Mutating a minibinder against a Cupin 2 barrel protein

The target is a bacterial Cupin 2 conserved barrel domain protein: MKKHNVFDIDGMEMPAGRRTRVMIGSNGAIDGEYFCQGYVVIYPDGSIPMHEHETVETYTILKGSGRMTVDGEVSEVREGDFVYIDSHKEHELVNTGDEDLHMMFVYAPKMVVAHWAEEQAGRV

The starting binder is a minibinder of 67 residues: SYEEEEAAKDQLIALVLKIQRDEYVDEAEIRRLKARFAGDPDIVKLSNFTLQMLAKANALLAAELQQ

The predicted pose of the binder on its target:
């Protein structure tokens, strides 16, 4: 059994005002197979900026609320919502609330994604 | 120059991708780019991010070798 607690992991502070923790998968706290999974805390007015990737992905809203965009379709999201994002669909999540938004992501297959490095480079 | 700075960002992003693929990355390469472009805050930020990822990858490998 491999086990880690999200809050024992430092994660990555992202320029758009969030902390992203990869828990399982490529460069994660746990080296798993088939998929990557992580936990994101988006600060008030923070976001996951618009991006796309080959992987399919789910976002699960664990606490708080925000605005989700997938290929131009916009919806408010709240605690308990699951969002499925098809391969190559552009997507963005913005914290529109005044508290931290907590979100769990899963993407598959297990592969490398460039959007975190590109955001750090100021390219988003 | 702008072109040199953009090329350095491309190089650092490629190094991040190598780290994620469990490929070898020479820490000195990251530090040279950071030092050469120390006046570009985006390059400094990206370099620090790359160094953090490399440190995590190396720590995971060291923990596995102790088992």
């Amino acid at each position: 059994m491999k086990k880690h607690n999200v809050f024992d992991i430092d994660g990555m502070e992202m320029p758009a005002g969030r902390r992203t923790r990869v828990m399982i998968g490529s460069n994660g706290a746990i080296d798993g197979e088939y998929f990557c999974q992580g936990y994101v805390v988006i600060y008030p007015d923070g976001s996951i900026p618009m991006h796309e990737h080959e992987t399919v992905e789910t976002y699960t809203i664990l606490k708080g609320s925000g605005r989700m965009t997938v290929d131009g379709e916009v919806s408010e999201v709240r605690e308990g919502d699951f969002v499925y994002i098809d391969s190559h669909k552009e997507h963005e999540l913005v914290n529109t609330g005044d508290e931290d938004l907590h979100m769990m992501f899963v993407y598959a297959p297990k592969m490398v994604v460039a959007h975190w490095a590109e955001e750090q480079a100021g390219r988003v | 120059s702008y072109e040199e700075e953009e090329a350095a960002k491309d190089q650092l992003i490629a190094l991040v991708l190598k780290i994620q693929r469990d490929e070898y990355v020479d820490e000195a390469e990251i530090r040279r780019l950071k030092a050469r472009f120390a006046g570009d805050p985006d390059i400094v930020k990206l370099s620090n991010f790359t160094l953090q990822m490399l440190a995590k990858a190396n720590a995971l490998l060291a923990a596995e070798l102790q088992q």

The site centres on a short target helix running from Ala114 to Ala121, with Val112 before it, Arg123 after it, and Met12 and the Asn27 loop alongside. From the binder's first helix, Glu6 and Asp10 form salt bridges with target Arg123, while Lys9, Ile13, Val16, Leu17 and Gln20 line the stretch back to target Val112. From its third helix, Asp42, Leu46 and Phe49 also meet the target helix, and Met53 lies against target Asn27.

All structures and outcomes here are computed predictions, not measurements. Each design is compared with its parent, the best design up to that point.

In the Lys56Gln design, binding is predicted to be stronger than in the starting binder. Lys56, on the binder's third helix, has no steady partner, whereas glutamine just reaches target Gly11. Elsewhere, binder Arg21 settles against target Val112. A shorter, neutral side chain may suit this edge of the site, though so light a contact explains little. This design becomes the parent.

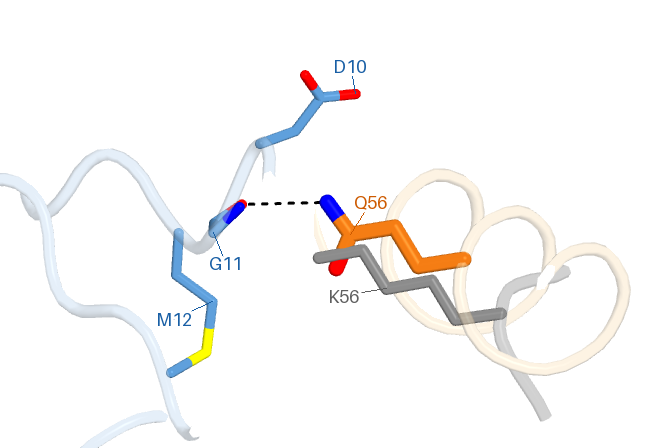
Lys56Gln near target Asp10, Gly11 and Met12, with the old side chain gray, the new one orange and target residues blue. In every panel, a dashed line is a polar contact in that particular model; only those that persist from model to model count as bonds in the text.

The Gln56Ala design shows reduced predicted binding. Alanine lacks the amide and the reach of the glutamine that grazes target Gly11, and the binder's placement becomes uncertain. This suggests that the earlier gain involves more than removing lysine's charge, and Gln56 stays.

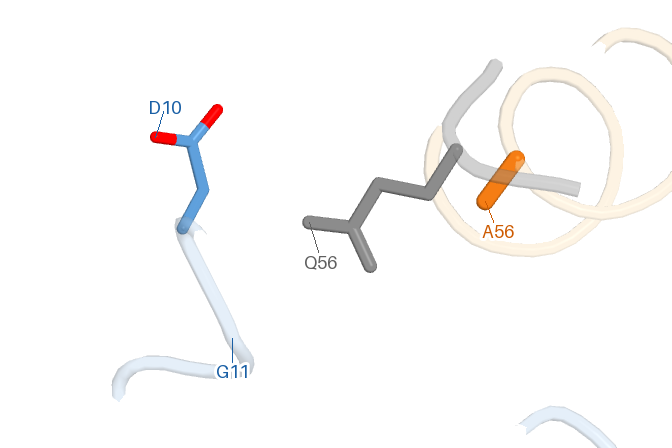
Gln56Ala beside target Asp10 and Gly11.

In the model, Phe49Ile appears to leave the binder far worse at binding. The parent's ring rests against target Met12 and Gln120, but with isoleucine no reliable complex emerges. Both residues are hydrophobic, so the likely loss is the breadth of a flat ring that can span both partners. Phe49 is kept.

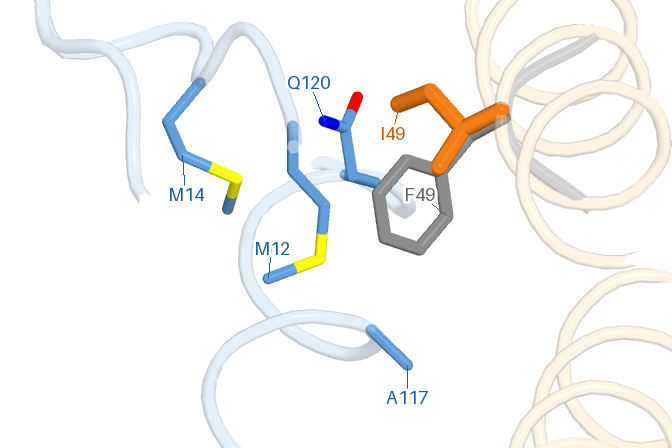
Phe49Ile, laid onto the parent's pose, with target Met12, Met14, Ala117 and Gln120.

With Val16Arg, binding is expected to be far weaker than in the parent. Valine, on the binder's first helix, sits against the methyl group of target Ala117, and the arginine design cannot be placed with confidence. A long, charged side chain probably finds neither room nor enough water in this close, nonpolar contact. Val16 remains.

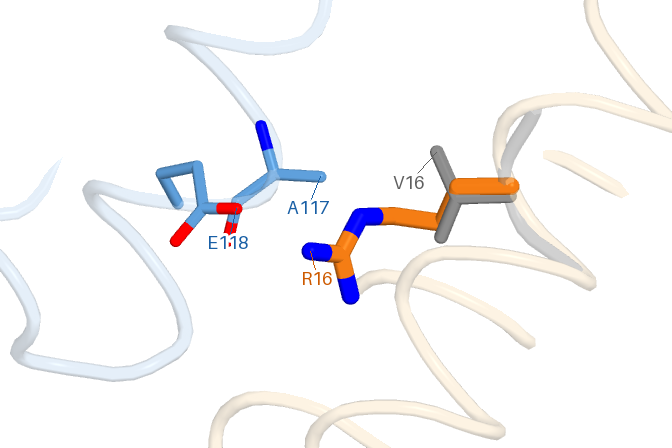
Val16Arg, laid onto the parent's pose, with target Ala117 and Glu118.

The Ile19Ser design shows sharply reduced binding in the prediction. Ile19, also on the first helix, only brushes target Asn27, yet serine leaves the whole docking in doubt. That contact hardly explains so large a loss. Isoleucine may instead support the binder's own helical bundle, which a small polar residue would do poorly. The mutation is dropped.

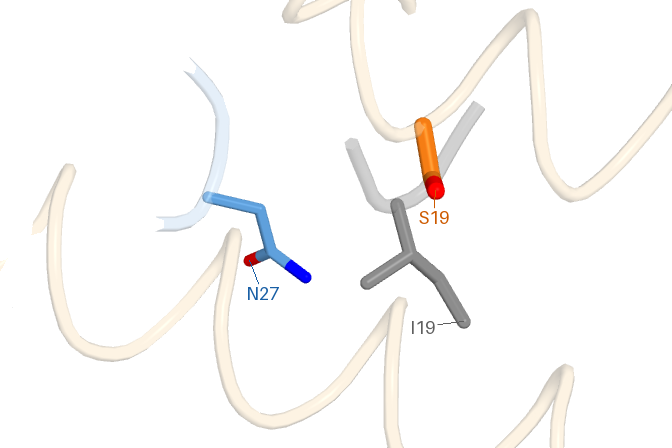
Ile19Ser near target Asn27.

As modelled, Ile19Met leaves the binder worse at binding. Methionine loses the light touch on target Asn27, and a new hydrogen bond from binder Gln20 to the backbone of target Val113 does not rescue the design. Taken with serine, this suggests that hydrophobicity helps at position 19 and that isoleucine's branched shape matters too. Ile19 stays.

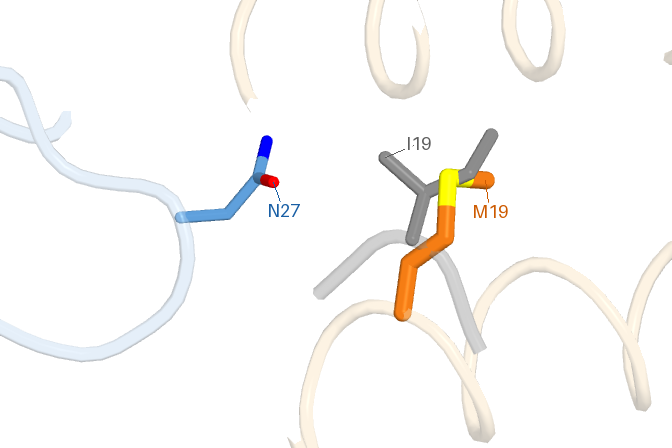
Ile19Met near target Asn27.

In the Lys45Ala design, predicted binding is about as strong as in the parent. At this position on the third helix, both residues only skim target Gln120, so lysine seems to contribute little. Binder Asp22 also comes near the like-charged target Asp31, with no evident net cost. The parent is retained.

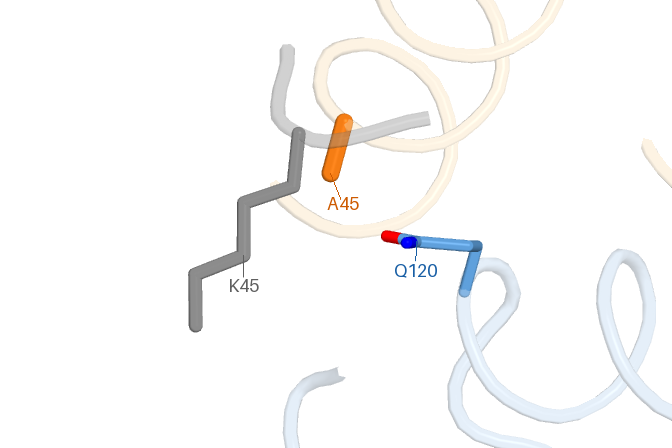
Lys45Ala beside target Gln120.

The Ile13Tyr design shows a large fall in computed binding. Ile13, in the middle of the first helix, nestles among target Ala117, Glu118 and Arg123, and tyrosine yields no dependable arrangement of the two chains. Even charged residues offer nonpolar carbon along their side chains, and the space between these plausibly fits isoleucine but not a bulky phenol ring. Ile13 is kept.

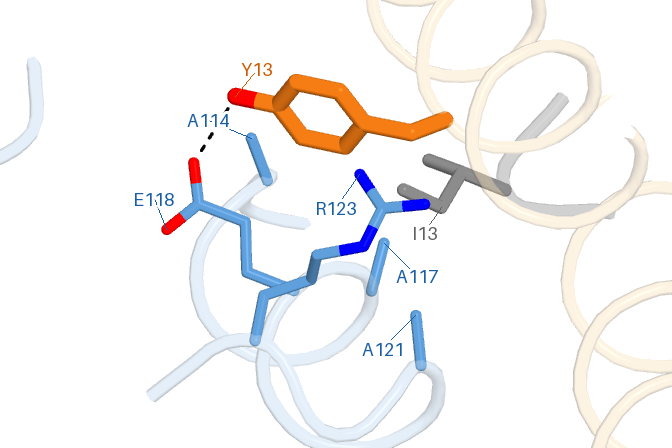
Ile13Tyr among target Ala114, Ala117, Glu118, Ala121 and Arg123.

In the model, Asp40Asn leaves the binder no better or worse at binding. Neither residue holds a contact with the target from this binder loop, which is probably why losing the charge matters little. The mutation is not carried forward.

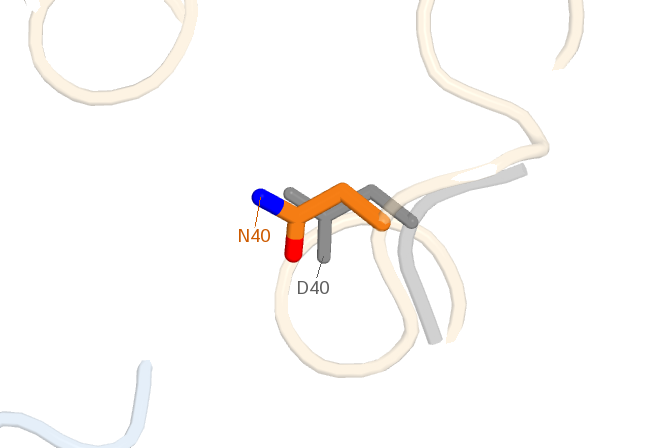
Asp40Asn, with no target residue close enough to be drawn.

In the Asp42Asn/Gln56His design, binding is predicted to be stronger than in the parent. At the start of the third helix, Asp42 only grazes target Gln120, Ala121 and Gly122, whereas asparagine sits against Ala121. Further along, histidine trades glutamine's faint contact with target Gly11 for a seat against target Asn27 and hydrogen bonds to the backbone of Asn27 and Gly28. Loops often leave backbone groups free for such bonds, and a neutral amide may be better tolerated than a carboxylate near the carbonyls that end the target helix. The mutations arrive together, so neither can take the credit alone. Both enter the new parent.

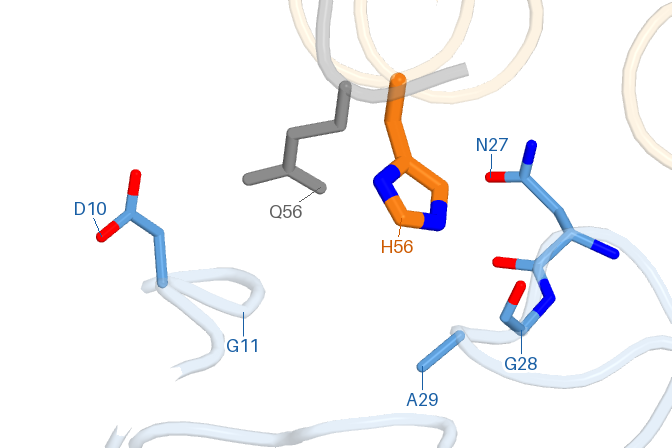
Gln56His with target Asp10, Gly11, Asn27, Gly28 and Ala29.

The Met53Leu design shows reduced predicted binding. Methionine, on the third helix, lies against target Asn27, while leucine contacts target Met12 instead. Pairing two hydrophobic residues might look attractive, but the longer, more flexible methionine seems to be worth more at the Asn27 loop. Met53 remains.

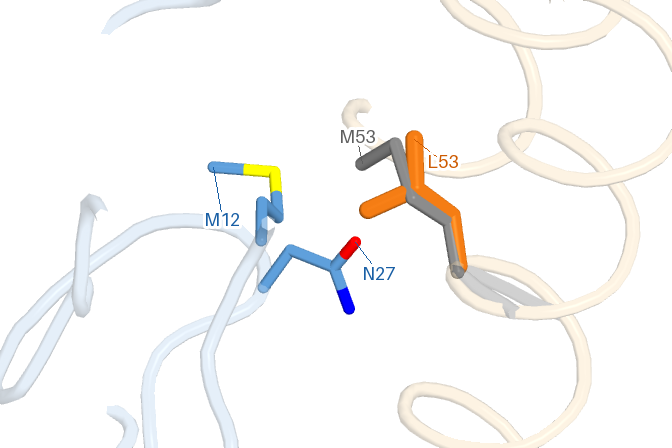
Met53Leu with target Met12 and Asn27.

As modelled, Leu17Trp makes the binder far worse at binding. Leucine, on the first helix, fits against target Val112 and Ala114, and with tryptophan the prediction cannot settle on a complex. The large indole may hold the helix away from these small nonpolar partners. Leu17 stays.

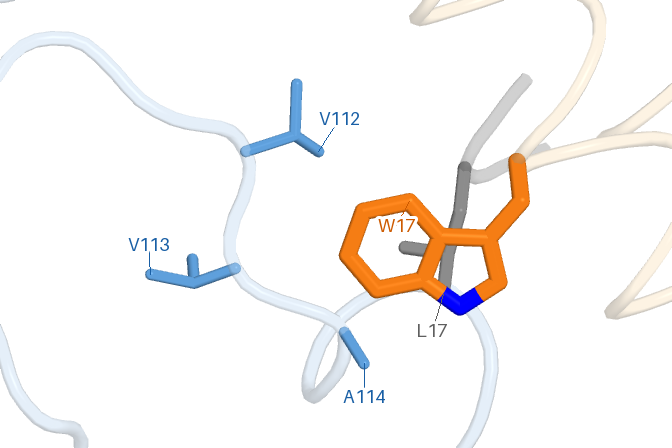
Leu17Trp beside target Val112, Val113 and Ala114.

With Lys45Arg, binding is expected to be far stronger than in the parent. In the current parent, lysine lies along target Gln120. Arginine keeps that contact, extends to target Pro15 and donates a hydrogen bond to the Gln120 backbone. Since the charge is unchanged, the gain probably comes from the reach and hydrogen bonding of the flat guanidinium group. That also fits the earlier alanine result, where lysine had little to lose. This design becomes the parent.

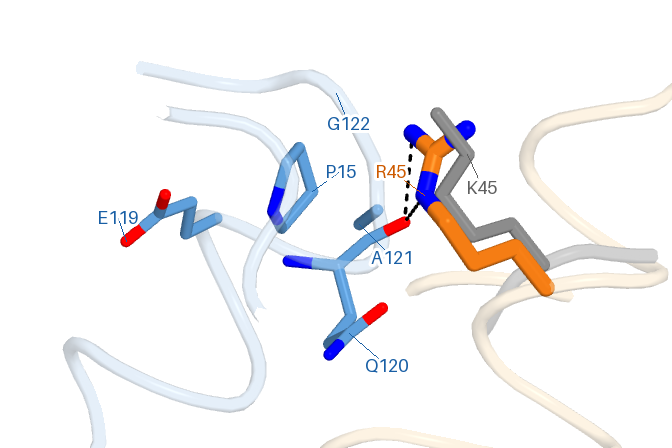
Lys45Arg with target Pro15, Glu119, Gln120, Ala121 and Gly122.

The Arg45Ala/Phe49Leu design shows greatly reduced binding in the prediction. In the parent, Arg45 engages target Pro15 and Gln120, while Phe49, one helical turn away, meets target Met12, Trp116, Ala117 and Gln120. Shrinking both leaves no trustworthy docking, presumably because it hollows out one continuous patch. The loss cannot be divided between the two mutations, and neither is kept.

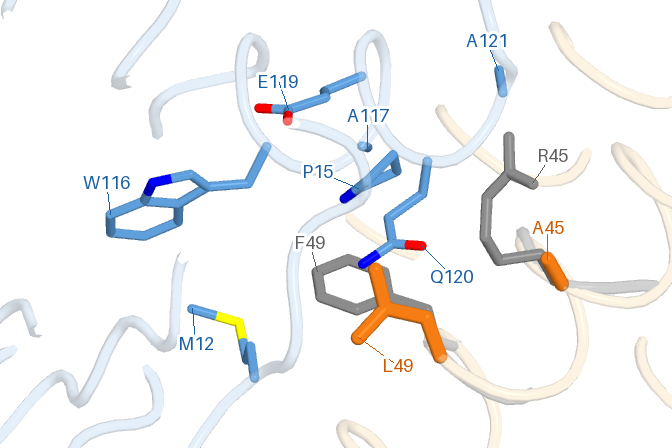
Arg45Ala/Phe49Leu, laid onto the parent's pose, with target residues including Met12, Pro15, Trp116, Ala117 and Gln120.

In the model, Tyr2Pro/Arg31Gln appears to make no real difference to binding. Binder position 2 opens the first helix and position 31 lies on the second, and neither has a lasting target contact before or after. The parent stands.

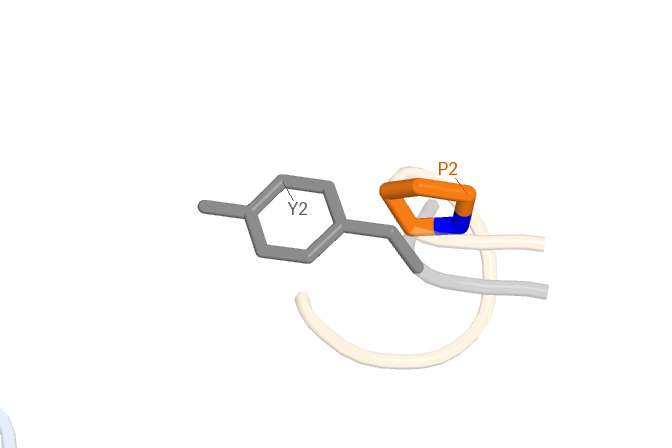
Tyr2Pro, with no target residue near enough to be shown.

In the Asp26Glu design, computed binding is about as strong as in the parent. The mutation keeps the charge and adds one methylene group in a binder loop, where neither residue engages the target steadily. Asp26 is retained.

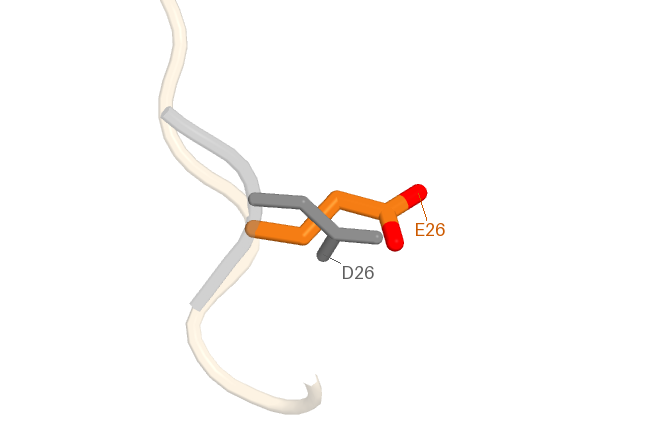
Asp26Glu, with no target residue within drawing range.

The design carrying Tyr2Pro alone shows essentially unchanged predicted binding. Again, neither residue has a steady target partner. Proline disrupts the middle of a helix but is often tolerated in its first turn, which may explain the lack of a penalty. Tyr2 stays.

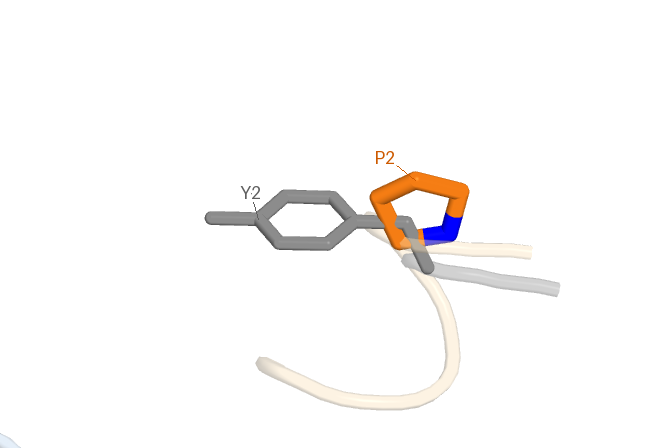
Tyr2Pro as a single mutation, with no target residue close enough to be drawn.

The best design overall is Asp42Asn/Lys45Arg/Lys56His, which has a confidently modelled interface and is predicted to bind far better than the start: SYEEEEAAKDQLIALVLKIQRDEYVDEAEIRRLKARFAGDPNIVRLSNFTLQMLAHANALLAAELQQ

In this complex, binder His56 rests against target Asn27 and hydrogen bonds to its backbone, while binder Gln52 bonds to the backbone of target Gly11.

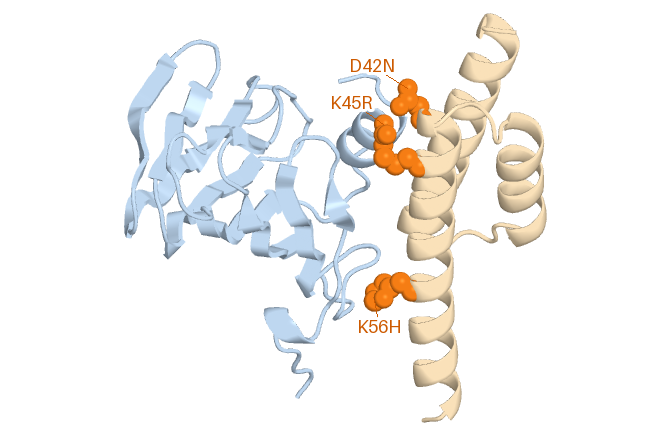
The whole final complex, with the target pale blue, the binder pale orange and side chains that differ from the start as orange spheres.

Against this target, the predictions favor a closely fitted hydrophobic centre, with binder Ile13, Val16, Leu17 and Leu46 on the short target helix and the aromatic Phe49 bridging to target Met12. They also prefer methionine at binder position 53 and isoleucine at 19. Around that centre, they favor side chains that hydrogen bond to the target's backbone: above all Arg45, and also His56, tested only together with Asn42. The salt bridges from binder Glu6 and Asp10 to target Arg123 persist, although these residues, like Leu46, are never mutated.

The changes to avoid, on these predictions, are large aromatic rings at binder positions 13 and 17, a long charged residue at 16, a small polar one at 19, loss of the ring at 49 and trimming position 56 to alanine. The mutations tried away from the interface, at 2, 26, 31 and 40, leave predicted binding much as it is.